# A nanobody against a 4'-phosphopantetheinyl transferase superfamily protein from Alphaproteobacteria

Target sequence: MAIAVEACLAALDVGAPTRTKLADLLSPDERARACAFHSEQHRSRYIVRRGRLRELLAQRLGKKPQAIDLTNNAFGKPSLVDGPLCFNLSHSRATALYVMARGVEVGCDIEWRLPELASRRVADWLFSAGERAALDSLQGDAWLEGFFNCWTRKEAVLKGRGRGLSQPFDFDVSLRPGEPATILRGAGGWSLRALEPMPGLHAAIAVQAEDWQLLSSC

Starting nanobody, numbered sequentially along the chain: QVQLQESGGGLVQAGGSLRLSCAASGRTGSIYLNGWFRQAPGKEREFVAAIRAAGGATNYADSVKGRFTISRDNAKNTVYLQMNSLKPEDTAVYYCAARVRDLDGLLKDYWGQGTQVTVSS

Folding the sequences together gives this model.
């Protein structure tokens, strides 16, 4: 059977009734963190982001959202205490992406294409020599698109591999506009899918499996 | 906000070792990446090493692989660069950096003031 990977894209700016319902799903620790935000916008988006996470997990676990026991592993990746359901989440401004799968690890990243965030210094932090060379062959809008393709795809894989000991960044992902998302070198056992949910919004999903089906949820 | 303070630089003979430290303060829980960069006189600042706060994945410049090790002590909010088998070419001001994801999920960089490393023949 093909492994099913579910993805959900959620807006974080919602009406007050929805925000109030989602706030009721939070743990005491999450409520305390929400109260610590100075900005009402950031507080509201945090409530919605965490409430939606609990809602999505609860539906798949057959539990009440408040009963979901969330933790971080030793390396900071959010996880469930037990069971085969793996998930990852990412947000950029008012948009969140959630990815869930049973029995395989998943990672995801979502980024708005903001030119002021794209720099050679960012490429130096995370991109391989091969990826930097591929980017250097691009110009203008293609370069910018390639940059965020590479960024989101690298991040999705790195976030998915966030278990266990340190892993090197030494793997290559495809990045050219119009080219399918794939891992070109390294990171064996992982595969990629890219999405553009809205114009200028880059999204990538990494899964620890070669054959899997992407299912849209929520 | 994040503040970074390097220490541990100095003068060392070729073949020797140094350990740089970078203590972070402020909103350190939002740090996503820690890194070391260096700048030799007359040259542009270049990447040396990076470590992810979550998962501990590392990346190294080719020129330092096998000789330098980046590590992080989460309890002390401190990042280290162990530099072994030092060469005169390693002479530079070493800067630590932290990349933070802000509340919108957007990236911001913070830099230390730098520490001098001088490797003599």
């Amino acid at each position: 059977m093909a492994i099913a990977v579910e993805a959900c894209l959620a807006a974080l700016d919602v009406g007050a009734p929805t925000r109030t319902k989602l706030a009721d799903l939070l743990s005491p620790d999450e409520r305390a963190r929400a109260c610590a935000f100075h900005s009402e916008q950031h507080r509201s988006r945090y409530i919605v982001r965490r409430g939606r996470l609990r809602e999505l997990l609860a539906q798949r676990l057959g539990k009440k959202p408040q009963a979901i026991d969330l933790t971080n592993n030793a390396f900071g990746k959010p996880s469930l205490v037990d069971g085969p359901l793996c998930f990852n989440l990412s947000h950029s401004r008012a948009t969140a992406l959630y990815v869930m799968a049973r029995g395989v690890e998943v990672g995801c990243d979502i980024e708005w294409r903001l030119p002021e965030l794209a720099s050679r210094r960012v490429a130096d932090w995370l991109f391989s020599a091969g990826e930097r060379a591929a980017l250097d062959s691009l110009q203008g809008d293609a370069w910018l698109e390639g940059f965020f393709n590479c960024w989101t795809r690298k991040e999705a894989v790195l976030k998915g591999r966030g278990r266990g000991l340190s892993q090197p960044f030494d793997f290559d992902v495809s990045l050219r506009p119009g080219e399918p998302a794939t891992i070109l070198r390294g990171a064996g056992g992982w595969s990629l899918r890219a999405l553009e949910p809205m114009p200028g919004l880059h999204a990538a999903i990494a899964v620890q499996a070669e054959d899997w089906q992407l299912l849209s949820s929520c | 906000q994040v503040q970074l303070q390097e220490s541990g630089g100095g003068l060392v003979q070729a073949g020797g070792s140094l350990r740089l430290s970078c203590a972070a303060s402020g909103r350190t829980g939002s740090i996503y990446l820690n890194g070391w960069f260096r700048q030799a006189p007359g040259k542009e600042r270049e990447f040396v090493a990076a470590i992810r706060a979550a998962g501990g994945a590392t990346n190294y410049a080719d020129s330092v692989k096998g000789r330098f090790t980046i590590s992080r002590d989460n309890a002390k909010n401190t990042v280290y660069l162990q530099m072994n088998s030092l060469k005169p070419e390693d002479t530079a001001v070493y800067y630590c950096a932290a990349r933070v994801r802000d509340l919108d999920g957007l990236l911001k960089d913070y830099w230390g003031q730098g520490t001098q490393v001088t490797v003599s023949s």

The structures and effects here came from computational prediction and may not reflect real binding.

## CDR3 and the edge of CDR2

Given D104T in the nanobody, the first design was expected to bind less well than the starting sequence, our template. The aspartate had formed a salt bridge with target R45 and hydrogen bonds with H42 and the R93 backbone. Threonine only grazed H42 and R93, suggesting that this basic patch favored an acid.

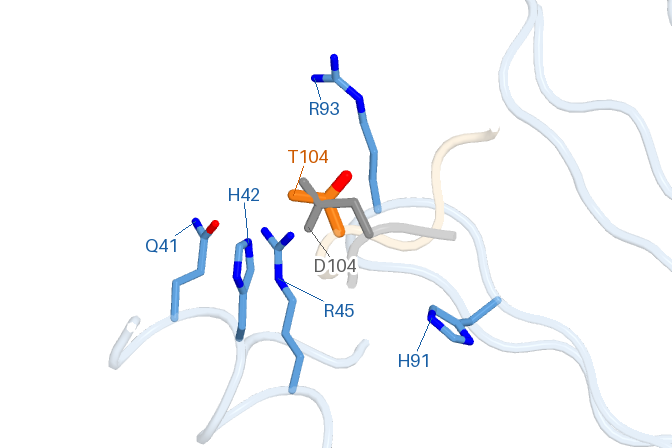
D104T near target H42, R45 and R93, with the old side chain gray, the new one orange and target residues blue. These views use one predicted model apiece and draw its polar contacts as dashes; a bond that most other predictions lack is treated as absent in the text.

Predicted affinity after N59R and G105R was reduced. N59 had rested against target F169. Arginine there added hydrogen bonds to the backbone of target D124, W125 and F127, but brought its charge close to R132, while R105 merely brushed target R93. Repulsion may have contributed, though I couldn't separate the changes.

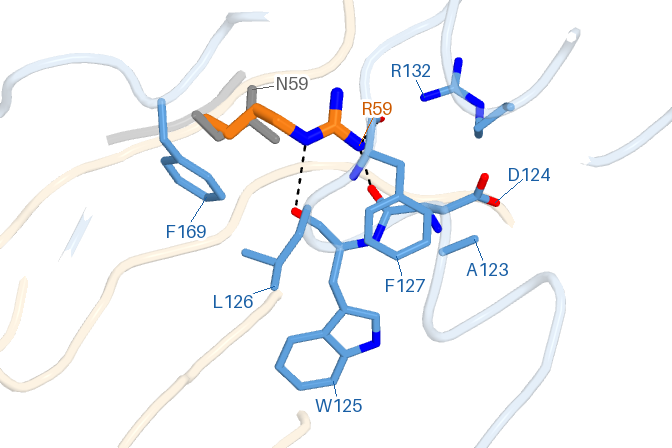
N59R beside target D124, W125, F127, R132 and F169.

With G56I and G105L, the modelled complex weakened sharply. Neither glycine had made much contact, yet the model could no longer place the nanobody reliably. Perhaps one of these loops needed glycine's small size or flexibility.

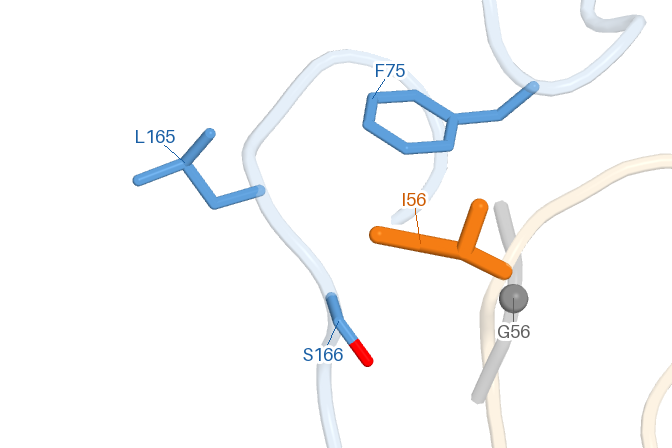
G56I near target F75, L165 and S166.

I'd call R52F, R99W and G105Y a heavy loss for predicted binding. R52 had paired with target E155, and R99 had lain against target V122 and W125. With the aromatic replacements, no trustworthy pose emerged, leaving no contacts to explain the result.

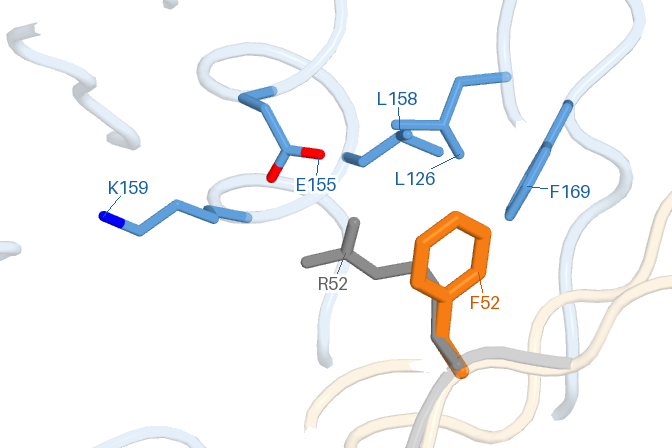
R52F, laid onto the earlier pose, near target L126, E155, L158 and F169.

Given L103D, the next design was expected to surpass the template. Aspartate kept leucine's contacts with target F37 and H42 and its backbone hydrogen bond to H91, and added a hydrogen bond to H42. A polar group apparently suited this histidine-lined spot. This became the template.

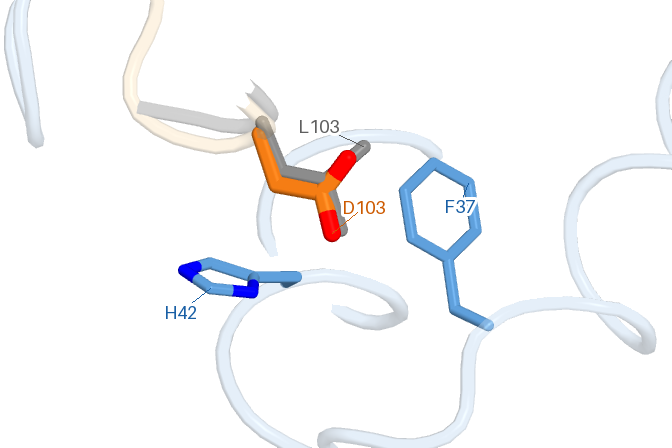
L103D beside target F37 and H42.

## Along the target's helices

Predicted affinity after L33A, R52W and R99L improved. The pose shifted, and W52 traded arginine's salt bridge with target E155 for broad contact with L126, W151, K154, E155 and L158, plus a hydrogen bond to the L126 backbone. A33 still touched target W125, L99 settled against W125 and L126, and nanobody Y32 gained a hydrogen bond to target W151. Nonpolar side chains plausibly suited this largely hydrophobic surface. All three changes went into the template.

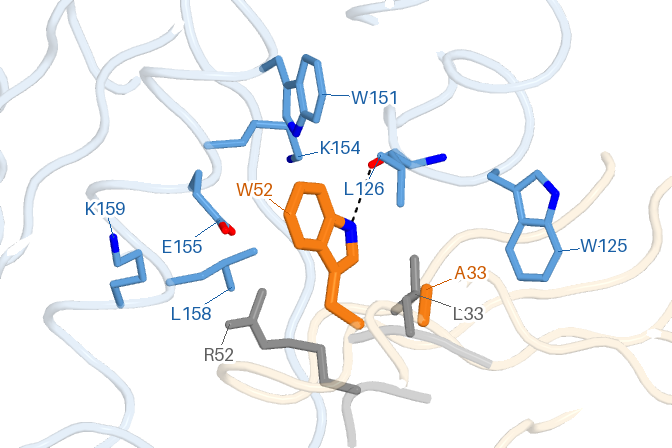
R52W and L33A among target W125, L126, W151, K154, E155 and L158.

Owing to W52H, G105H and D109N, the predicted complex weakened greatly. Histidine at 52 kept no lasting contact, and N109 exchanged a salt bridge with target R121 for a hydrogen bond to W125. H105 reached target H91 in a shifted pose. I suspected the loss of tryptophan's broad face, but the changes came together.

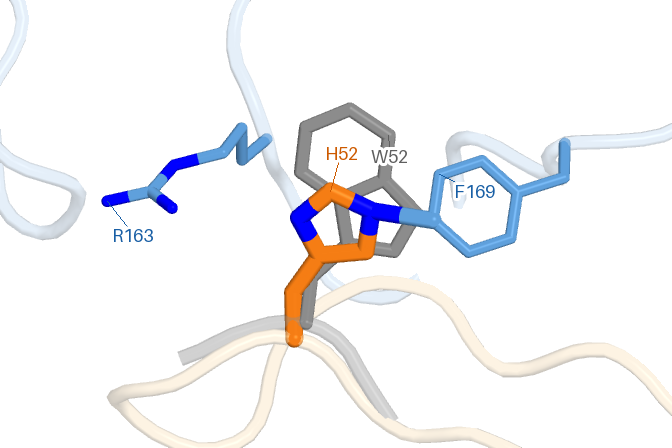
W52H, with the old binder laid onto the new pose, near target R163 and F169.

I'd call R101F, L107M and D109E roughly neutral for predicted binding. F101 gave up a salt bridge with target E111, but both it and M107 still touched W151. E109 kept the pairing with target R121 and added a hydrogen bond to S119. Gains and losses may have cancelled as the pose shifted, and the template stayed.

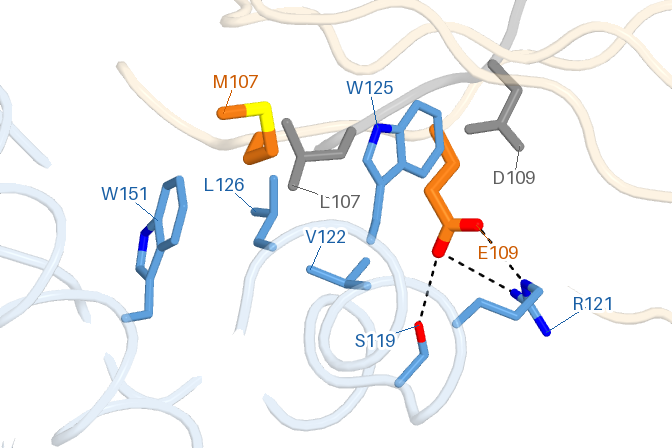
L107M and D109E near target S119, R121, V122 and W151.

Given N59I, the design was expected to fall far short of the template. The asparagine had been hydrogen bonding to the backbone of target F127. Isoleucine's side chain could make no such bond, and it only skimmed target P168 in a different pose. That polar link probably helped seat CDR2.

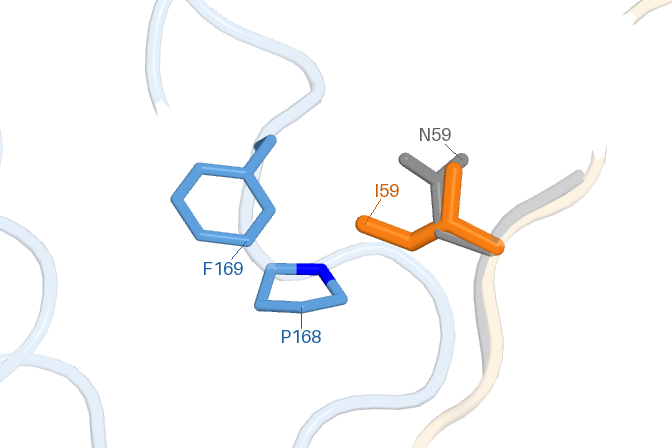
N59I, with the old binder laid onto the new pose, near target P168 and F169.

Predicted affinity after W52R, restoring the original residue, was reduced. Arginine recovered the salt bridge with target E155 and still touched L158, but lost L126, W151 and K154. Because this change came alone, it supported tryptophan's own contribution: covering the patch seemed worth more than pairing charges.

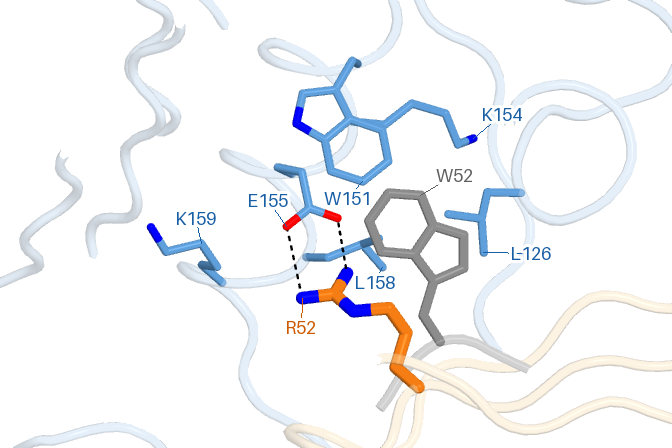
W52R among target L126, W151, K154, E155 and L158.

## The flanks of CDR2 and CDR3

With G56Y, N59G and L106Q, the modelled complex became much weaker. Y56 reached target A74, and Q106, replacing a leucine against target E116 and L117, hydrogen bonded to S92 and E111. But G59 lost the bond to target F127, and as the pose shifted, nanobody Y32 let go of target L126 and W151. The new bonds apparently could not compensate.

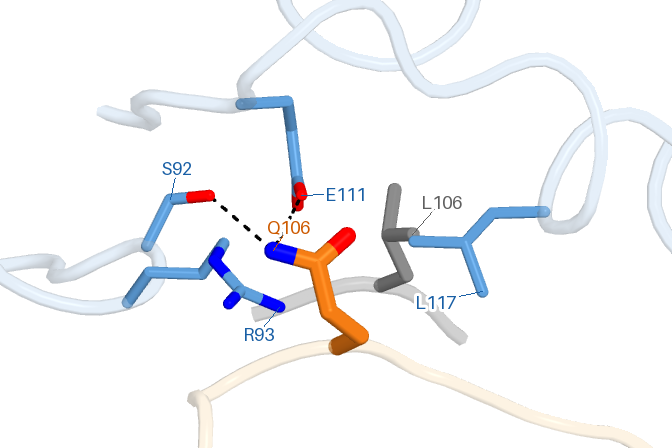
L106Q, with the old binder laid onto the new pose, near target S92, E111 and L117.

I'd call L106P and L107M a winner for predicted binding. Their own contacts thinned: P106 kept target L117 but not E116, and M107 kept V122 and W151 but lost a backbone hydrogen bond to R121. The gains came nearby, where nanobody D103 found a salt bridge with target R49 and a hydrogen bond to H91, and D104 bonded to the R93 backbone, both at the expense of H42. Proline may have shaped the loop favorably, though it was never tested alone. Both changes entered the template.

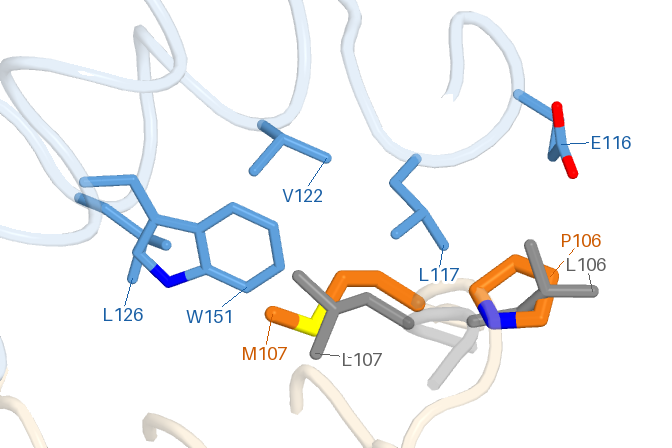
L106P and L107M beside target E116, L117, V122 and W151.

Given G55F, the design was expected to bind less well than the template. Glycine had sat loosely near target L158 and the loop around G164. Phenylalanine pressed against L158 and K159, but nanobody W52 lost K154 and its bond to the L126 backbone. The added bulk seemed to disturb a more valuable neighbor.

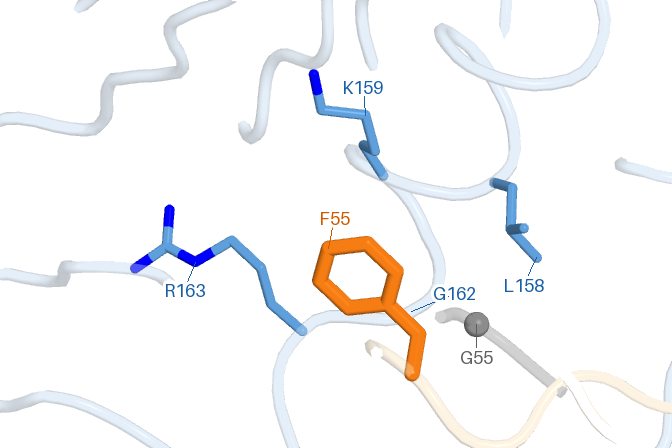
G55F near target L158, K159 and R163.

Predicted affinity after G55A and P106I fell. A55, like glycine, made only faint contact, and I106 touched target L117 more lightly than proline had. Nanobody W52 again lost its bond to the target backbone, and A57 left target L158 and F171. Even a methyl at 55 may have been unwelcome, although losing proline could also have mattered.

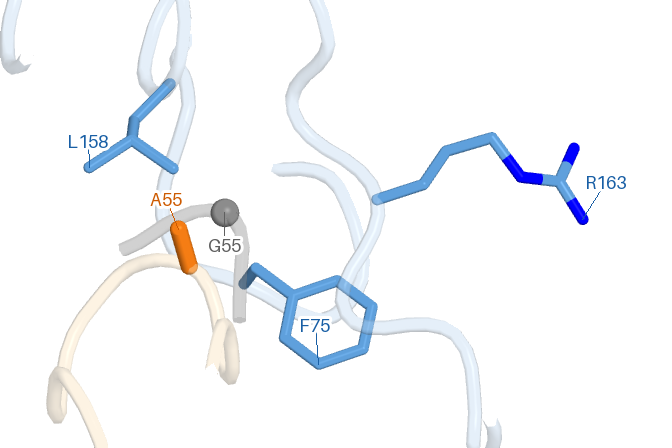
G55A near target F75, L158 and R163.

Owing to A33F, A98W and D104S, the computed complex weakened severely. F33 extended from target W125 to L126 and F169, while nanobody W52 lost L126 in the shifted pose. W98 found no steady partner, and S104 gave up aspartate's salt bridge with target R93. Crowding and lost charge were both plausible causes.

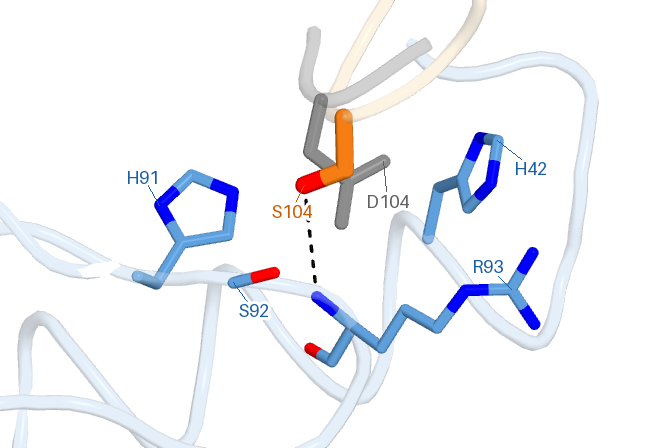
D104S near target H91, S92 and R93.

## What the target wanted

The best design carried L33A, R52W, R99L, L103D, L106P and L107M. It was predicted to bind far better than the start, with a confidently modelled interface.

Final sequence: QVQLQESGGGLVQAGGSLRLSCAASGRTGSIYANGWFRQAPGKEREFVAAIWAAGGATNYADSVKGRFTISRDNAKNTVYLQMNSLKPEDTAVYYCAALVRDDDGPMKDYWGQGTQVTVSS

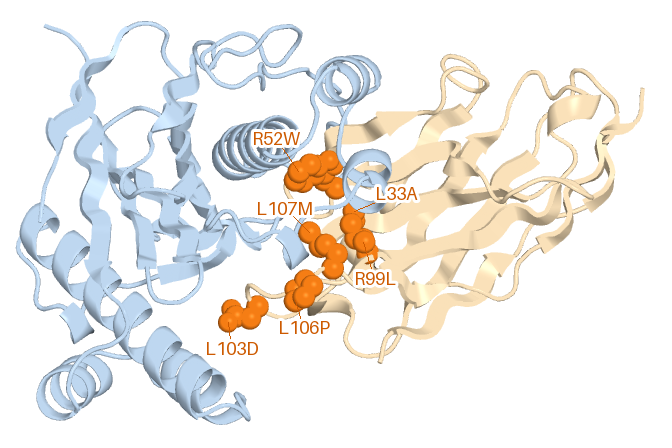
The whole final complex, with the target pale blue, the nanobody pale orange and side chains that differ from the start as orange spheres.

The predictions favored aromatic and nonpolar cover for target W125, L126, W151 and L158, chiefly from nanobody W52, with Y32, A33, L99 and M107 alongside and P106 against target L117. Among these, only W52 was tested alone.

Around that core, they favored nanobody aspartates at 103 and 104, facing target R49, H91 and R93, and asparagine at 59 to bond with the target backbone. Nanobody R101 and D109 paired with target E111 and R121, though the first pairing seemed dispensable.

They argued against replacing nanobody W52 or N59, removing the charge at 104, or enlarging G55. Designs that replaced G56 or G105 also fared worse, always in company with other changes. Extra contacts often failed to help when W52 or Y32 lost its hold.